Side-chain swaps in a minibinder against a NifU domain protein

The target is a bacterial NIF system FeS cluster assembly NifU N-terminal domain-containing protein.

Target sequence: MSDYKDIIIDHYKNPRNFGSLDDADINMDESNASCGDMIQIQVKIGTRKEPGLPRSVRNEDEVIKEMKWRGVGCAISTAAASMLSEKIVGMSKKELEDFGENGIVEMLGGEVNAGRMKCATLAFRGLLKIFETHE

Starting binder sequence: PPDSELTLDEYFARDTEAEEHYREQKRWLAEGERIGREAQRRALAGELTIEEVRAIFAAALEQIRDARTRSFVEHRYERYIEAIRAQQ

A model of the two together, with the target as the first chain:
């Protein structure tokens, strides 16, 4: 889509999933020390939704069911957190790891240069840590 | 020129009010964290009760007019309270 600029601007102006999550399973704070941007992430964890599967099979595939976030950040970090908050629903730890920083670059349509990577990856770095603390 | 003709960098560079607002948010975030850290230090040193810490936090939150920043700082203050209580 040639409209990645418009998508990014929209997510900056209208951030999705901004706010708090009642009874969150995990809370995670992350920051970008070089510019002082900060994010708070709350998630609910659940099992993958596949009808008919036993609960024990689905417990091996813990996934993000819902995400809310709050933050103070530049336009790129705000837009990336907003877009990521929608993209990661249903992802397991492995899927999030496979998504990687390359996934962030692709999600933003290549609109991120090296100088903006810390801004763009702030929410992603926080999400990776969520699975570390949930263990 | 219309916004559709701007590059992303040009678009954000022209939004000086948003940039000033962002800098104010960061200033209030930093002040809120400073207040939180100091209140925690004093509470753990026995200089403040938890009720006095809550009063300090309430007063600080009332001064933050930006809703996003206030929500962020409020959540941080909840974490400070939890940490203080856990160490008693």
């Amino acid at each position: 889509m040639s409209d990645y600029k418009d998508i990014i601007i929209d997510h900056y102006k209208n951030p999705r999933n901004f706010g708090s999550l009642d009874d969150a399973d995990i809370n995670m704070d992350e920051s970008n020390a070089s510019c002082g941007d900060m994010i708070q992430i709350q998630v609910k964890i659940g099992t993958r939704k596949e009808p008919g599967l036993p609960r024990s099979v689905r417990n091996e595939d813990e996934v993000i069911k819902e995400m809310k976030w709050r933050g103070v950040g530049c336009a790129i970090s705000t837009a990336a957190a907003s877009m990521l908050s929608e993209k990661i629903v249903g992802m397991s730890k492995k899927e999030l790891e496979d998504f990687g920083e390359n996934g962030i670059v692709e999600m933003l349509g290549g609109e991120v240069n090296a100088g903006r990577m810390k801004c763009a990856t702030l929410a992603f770095r926080g999400l990776l840590k969520i699975f570390e603390t949930h263990e | 020129p219309p916004d559709s003709e701007l590059t992303l960098d040009e678009y954000f560079a022209r939004d000086t009010e948003a940039e000033e607002h962002y800098r104010e948010q960061k200033r209030w975030l930093a002040e809120g964290e400073r207040i939180g850290r100091e209140a925690q230090r004093r509470a753990l040193a026995g200089e403040l009760t938890i009720e006095e810490v809550r009063a300090i936090f309430a007063a600080a939150l009332e001064q933050i007019r930006d809703a996003r920043t206030r929500s962020f700082v409020e959540h941080r203050y909840e974490r400070y309270i939890e940490a203080i209580r856990a160490q008693q």

Every structure and outcome here is a computed prediction, not a laboratory measurement.

1. What does S4W do in the binder's opening loop, where the serine only grazes target K5? Result: Predicted binding is about the same, and the starting design remains the incumbent. The tryptophan also just brushes K5, so its bulk seems to go unused. Elsewhere, binder L8 gains a backbone hydrogen bond to target E111, while binder F72 loses contact with target I39.

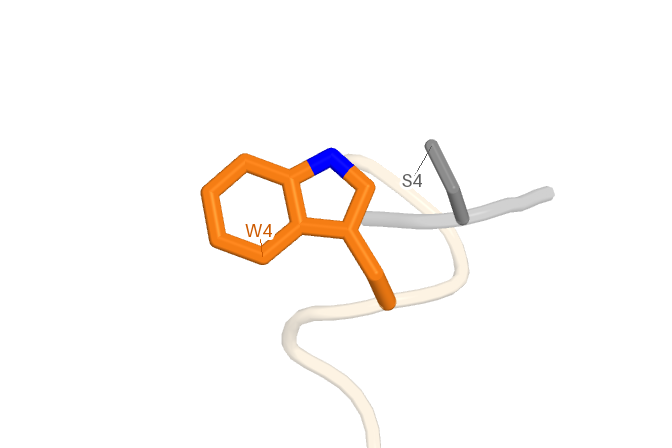
Close-up of S4W, old side chain gray and new one orange; target residues, blue in other close-ups, are too distant to appear. In every panel, a dashed line is a polar contact in that particular model; the text follows the consensus of the predictions, so the two can differ.

2. What happens with L6D+R68L, given that binder L6 makes a backbone hydrogen bond to target K5 and R68, in helix 4, rests on target P15 and F18? Result: Computed binding goes down, and the pair is dropped. The variant cannot be placed reliably on the target, so there are no contacts to show which swap is responsible.

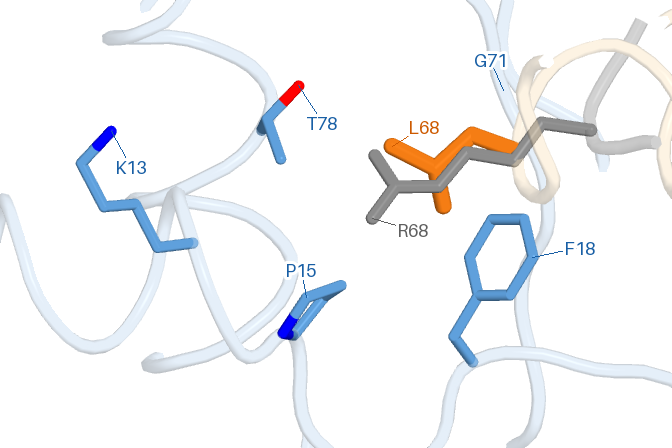
The R68L swap, with target K13, P15 and F18.

3. How does L8M+L29I+T69Y fare? In helix 1, binder L8 lies against target K5, I8, I9 and E111; in helix 2, L29 meets target M38 and V72; in helix 4, T69 skims target V72. Result: Predicted affinity falls, and the incumbent stays. No dependable bound arrangement emerges. Reshaping two packed leucines may spoil the fit, but the three swaps cannot be judged separately.

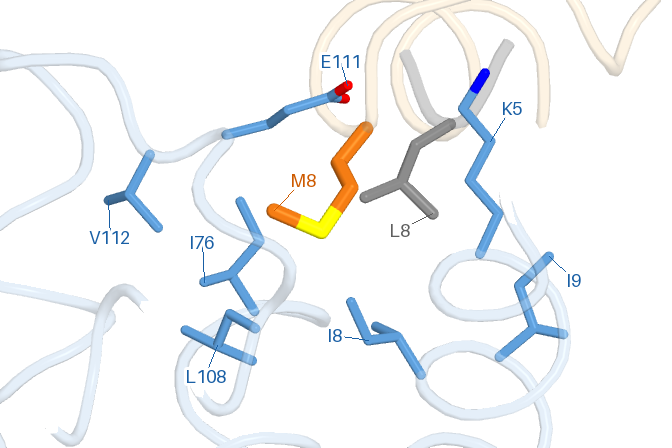
The L8M swap among target K5, I8, I9, I76, L108 and E111.

4. What about T69W alone, replacing the threonine that skims target V72? Result: Predicted binding is stronger, and this variant becomes the incumbent. The tryptophan settles against V72, and binder H75 gains a hydrogen bond to target D29. The broad ring probably covers the nonpolar valine better in this version of the binder.

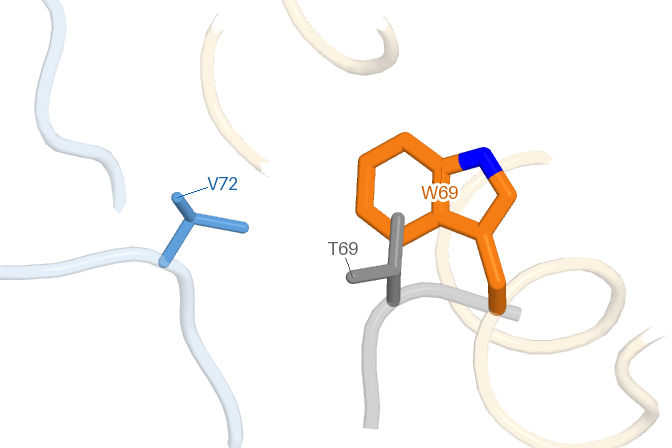
The T69W swap beside target V72.

5. What follows from S71G, which removes a helix 4 serine hydrogen-bonded to target R70? Result: Computed binding holds level, so the serine stays. Glycine keeps only a faint contact with R70, which suggests that this hydrogen bond adds little on balance.

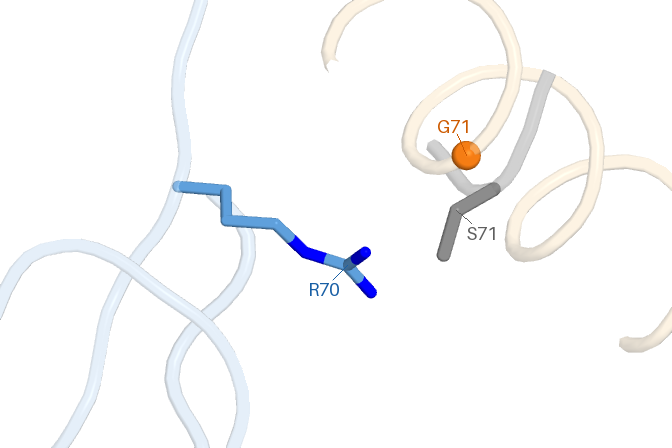
The S71G swap beside target R70.

6. How does H75Y play out in helix 4, where the histidine touches target N27 and Q40 and hydrogen-bonds to D29? Result: Predicted affinity rises, and Y75 is carried forward. The tyrosine hydrogen-bonds to both N27 and D29 and lies against target D29, Q40 and R70. Its longer, hydroxyl-tipped ring appears to suit these polar strands by offering packing and hydrogen bonding together. Binder D3 also picks up target M1, although binder L8 loses target I9 and E111, and binder F72 loses its backbone hydrogen bond to Q40.

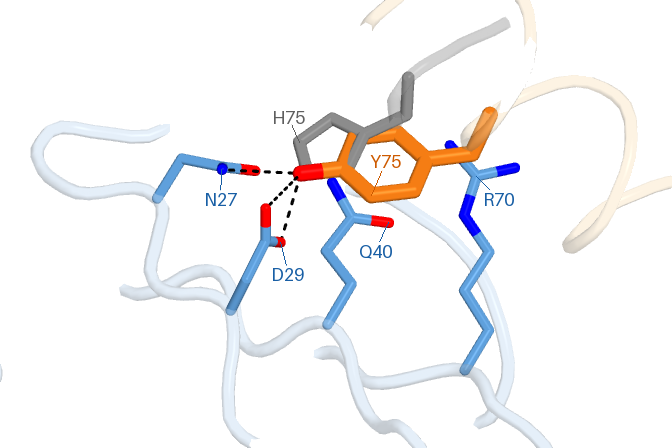
The H75Y swap with target N27, D29, Q40 and R70.

7. What is the effect of V73I, at a helix 4 position with no lasting target contact? Result: Predicted affinity is essentially unchanged, and the swap is set aside. Isoleucine does not engage the target either, so its extra carbon presumably adds nothing to the interface.

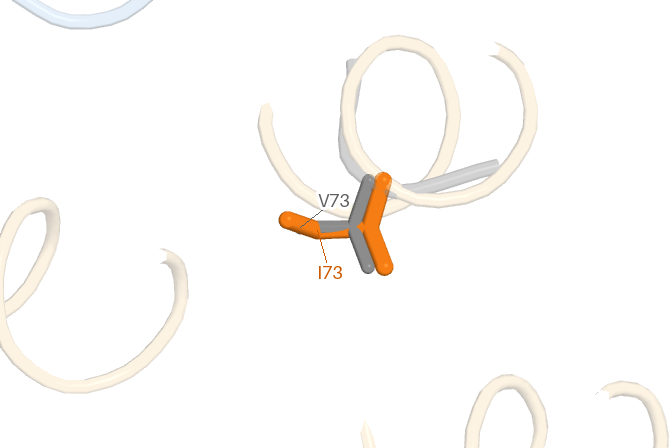
The V73I swap, with no target residue near enough to draw.

8. What does R79K do further along helix 4, where the incumbent's arginine forms a salt bridge with target D29? Result: The predicted effect is neutral, and the incumbent stands. Lysine forms the same bridge, so either positive side chain seems able to pair with the aspartate.

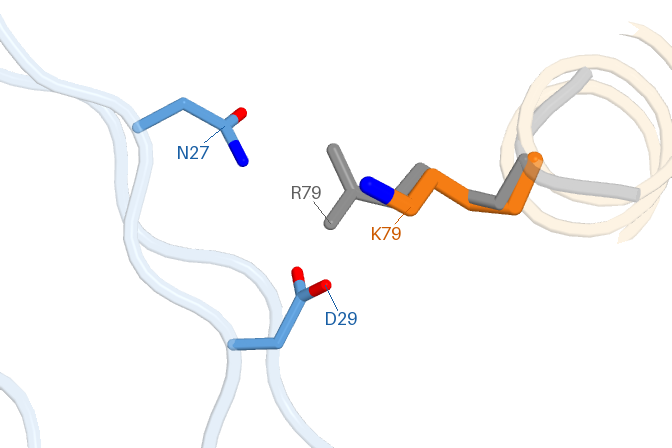
The R79K swap near target N27 and D29.

9. And R79L, which puts an uncharged side chain in place of that salt-bridging arginine? Result: Computed binding again stays about the same, and the swap is not kept. Leucine gives up the bridge and hardly reaches target D29. The charge pair therefore looks dispensable, perhaps because binder Y75 already gives D29 a partner.

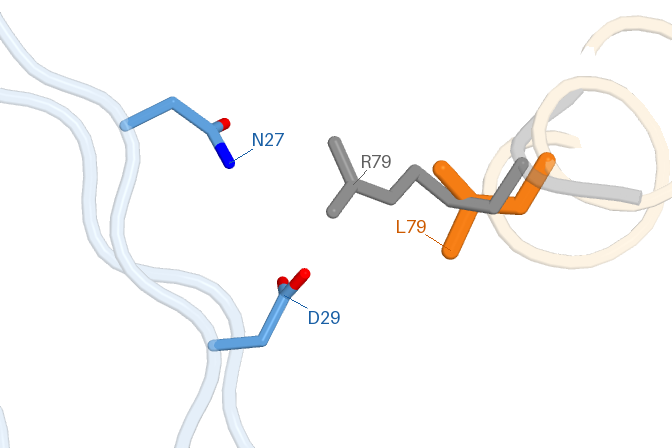
The R79L swap near target N27 and D29.

10. What comes of E19Q+R79K, changing a helix 2 glutamate with no regular target partner along with the arginine that bridges to target D29? Result: The pair is predicted to improve binding, and both swaps join the incumbent. Binder Q19 still has no partner, K79 now only brushes D29, and binder D3 leaves target M1, so the contacts do not explain the gain. Since R79K alone is neutral, removing the negative charge at position 19 may be what matters, by itself or together with the lysine.

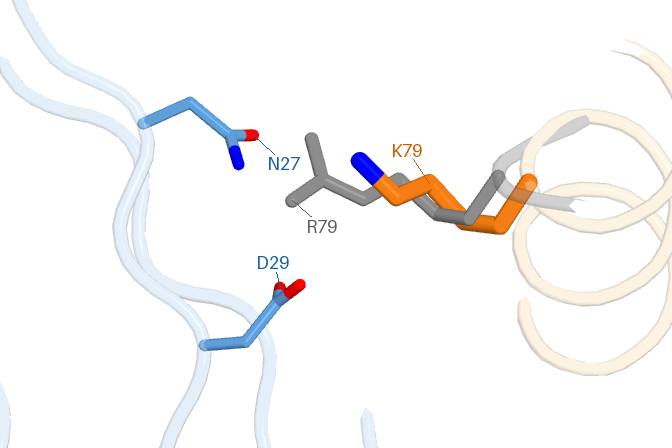
The R79K swap of this pair, with target N27 and D29.

11. How does R65D+W69T+V73I compare? Binder R65, in a loop, and V73 make no consistent target contact, and W69 by now only grazes target G71. Result: Computed binding goes up, and all three swaps are kept. D65 and I73 remain off the interface, the restored T69 lightly touches target V72, and binder D9 gains a hydrogen bond to target N113. The tryptophan no longer sits against V72 before this swap, which may make it cheap to give up. Local contacts do not account for the gain, and no single swap can be credited.

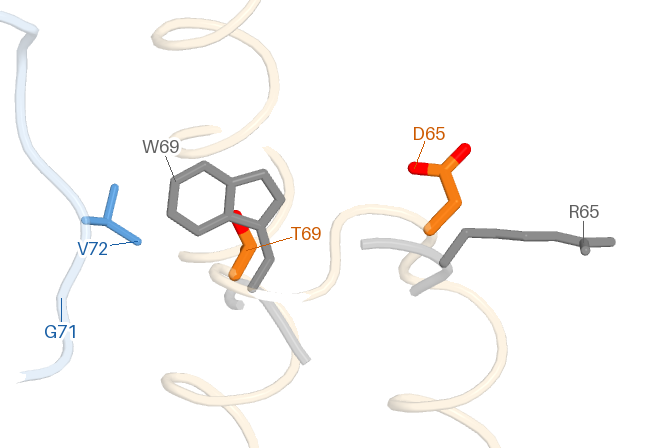
The W69T and R65D swaps, with target G71 and V72.

12. What does E5H change in the opening loop, where the glutamate makes a glancing contact with target K5? Result: Predicted binding is much as before, and E5 stays. Histidine engages K5 just as lightly, suggesting that the glutamate's opposite charge contributes little here.

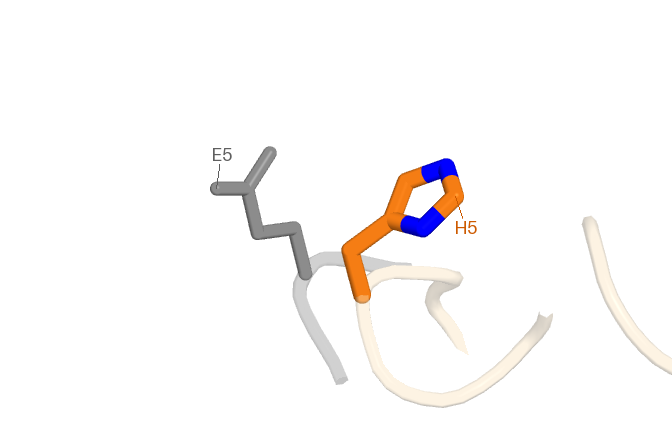
The E5H swap, with no target residue close enough to show.

13. What about T7I in the same loop, where the threonine only just reaches target E111? Result: Predicted affinity holds steady, leaving the incumbent in place. Isoleucine now leans on E111, but neighbouring binder L8 loses its contact with target K5. The two changes may simply cancel.

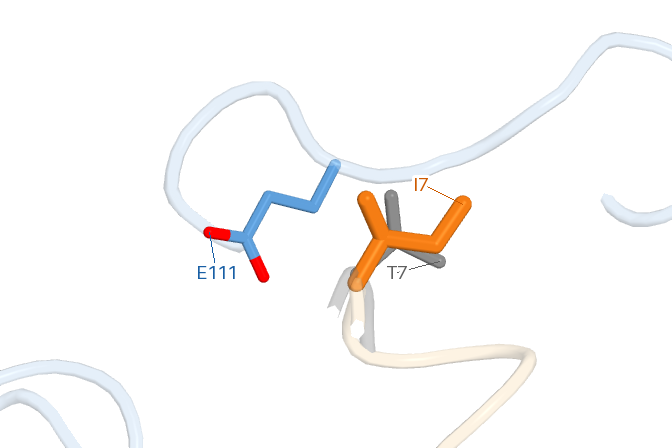
The T7I swap beside target E111.

14. How does D9W fare in helix 1, where the aspartate hydrogen-bonds to target N113 and sits against R116 in a salt bridge? Result: There is no clear change in computed binding, and D9 is retained. Tryptophan spreads over target I76, E111 and R116 and hydrogen-bonds to the E111 backbone, while binder L8 shifts from target L108 to I76. Wider packing plausibly makes up for the lost polar links without exceeding them.

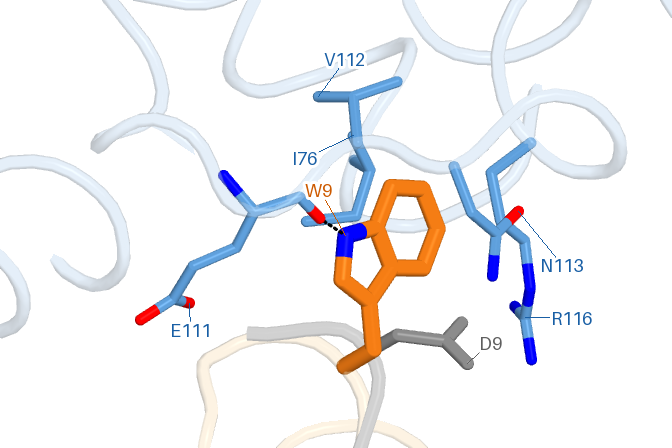
The D9W swap with target I76, E111, N113 and R116.

15. What happens with K26Y in helix 2? The lysine hydrogen-bonds to the backbone of target C35, lies along G36 and V72, and forms a salt bridge with D37. Result: Predicted binding is weaker, so the lysine stays. Tyrosine keeps the G36 and V72 contacts and hydrogen-bonds to D37, but the bridge and the C35 bond disappear. Binder Y22 also stops resting on D37, and binder L8 leaves target L108. A flexible, positive side chain probably serves both the carboxylate and the nearby backbone in a way that a neutral ring cannot.

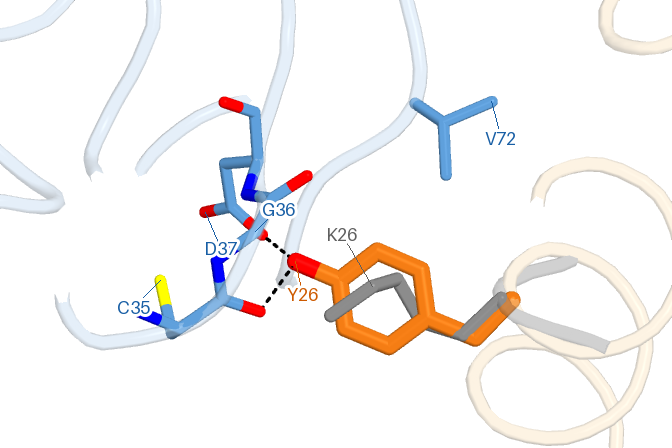
The K26Y swap with target C35, G36, D37 and V72.

16. What is the effect of R68N, where the helix 4 arginine stretches across target P15 and F18? Result: The predicted effect is negligible, and R68 remains. The shorter asparagine keeps F18 and lets go of P15. Neither the positive charge nor the proline contact appears essential.

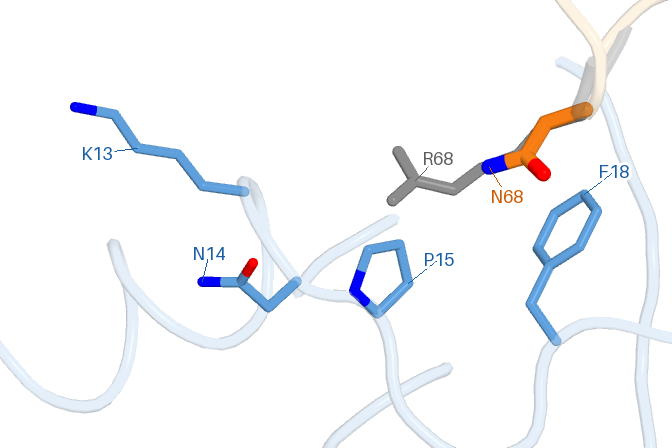
The R68N swap with target K13, N14, P15 and F18.

17. What does F12L do in helix 1, where the phenylalanine nestles against target I9, Y12 and A75? Result: Computed binding is about level, and the swap is not adopted. Leucine keeps I9 and A75 and trades target Y12 for I76. Binder L8 moves from target L108 to I76, and binder Y11 gains a contact with target K5 and a hydrogen bond to target D6. This largely nonpolar patch seems able to accommodate a smaller hydrophobic residue as its neighbours adjust.

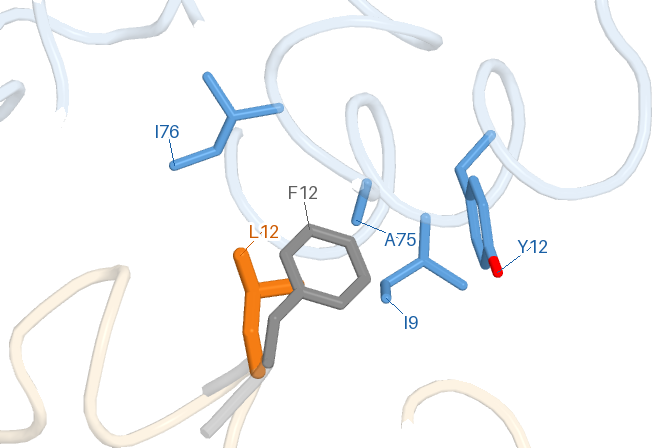
The F12L swap with target I9, Y12, A75 and I76.

18. What comes of Y22W+A67P+R68K? Binder Y22, in helix 2, hydrogen-bonds to target D37 and lies against D37, G73 and C74; in helix 4, A67 has no regular partner and R68 covers target P15 and F18. Result: The trio is predicted to impair binding and is dropped. W22 keeps G73 and C74 but loses D37, P67 stays off the target, and K68 retains both of the arginine's contacts. Binder L8 exchanges target L108 for E111. Losing the tyrosine's bond to D37 is a plausible cause, though proline might also disturb its helix, and neither swap is tested alone.

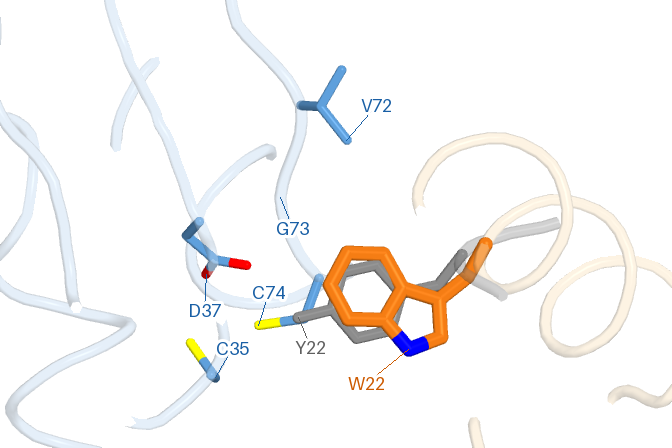
The Y22W swap with target C35, D37, V72, G73 and C74.

19. How does F12Y+F72I compare, when binder F12 touches target I9, Y12 and A75, and F72, in helix 4, rests on target M38, R70 and G71? Result: The predicted effect is negative, and both phenylalanines stay. The binder's new tyrosine keeps only A75, whereas I72 reaches the same partners as before. Binder Y11 gains target K5, binder D15 bridges to target K13, and binder R68 hydrogen-bonds to the backbone of target Y12, while binder L8 loses target L108. The added hydroxyl may fit the nonpolar patch poorly, or isoleucine may fill its site less fully; this variant cannot distinguish the two.

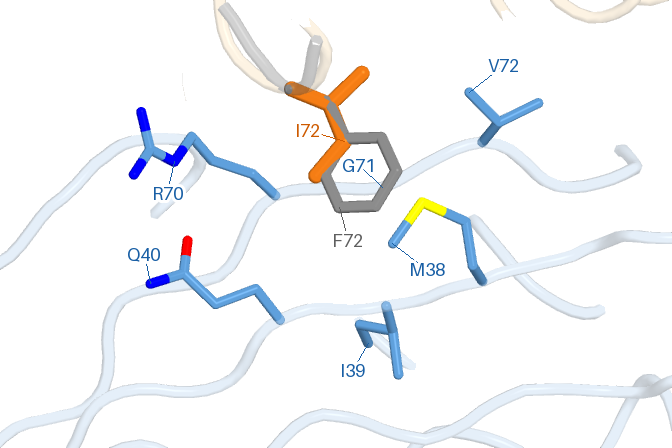
The F72I swap with target M38, Q40, R70 and G71.

The best design overall is variant 11, which differs from the start by E19Q+R65D+V73I+H75Y+R79K. Its predicted binding is far stronger than the starting design's, and its interface is modelled with confidence.

Best binder sequence: PPDSELTLDEYFARDTEAQEHYREQKRWLAEGERIGREAQRRALAGELTIEEVRAIFAAALEQIDDARTRSFIEYRYEKYIEAIRAQQ

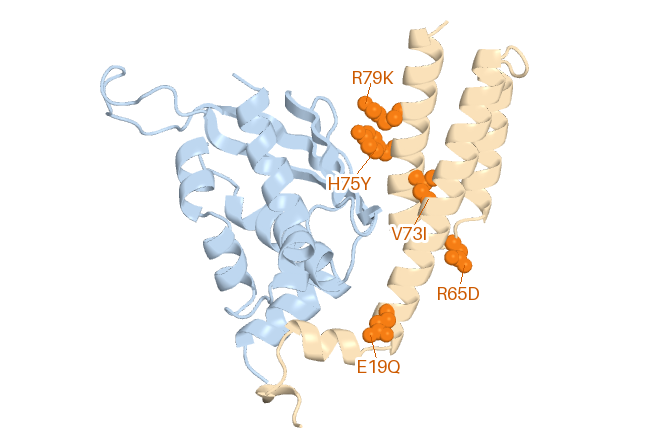
The whole final complex, with the target pale blue, the binder pale orange and side chains that differ from the start as orange spheres.

What does this target want from a binder? Along its strands, the predictions favor tyrosine at binder position 75, bonding to target N27 and D29; this is the only retained swap with a predicted benefit on its own. Hydrophobic binder residues F72 and L29 cover target M38 and its neighbours. At target D37, the predictions favor the positive lysine at binder position 26 and, less certainly, the hydroxyl-bearing tyrosine at 22. Against the target's helices, they favor nonpolar side chains at binder positions 8 and 12, with leucine about as good as phenylalanine at 12. Binder position 9 can meet target R116 through either an aspartate's charge or a tryptophan's ring.

Binder positions 4, 5, 7, 68, 71 and 79 tolerate the single swaps tried, and a large ring at 69 helps in one setting without being required. Combinations that include positions away from the interface, such as 19 and 65, can also raise predicted affinity. The predictions argue against tyrosine at 26 and, with the blame less certain, against combined swaps that disturb binder L6, L8, F12, Y22, L29 or F72.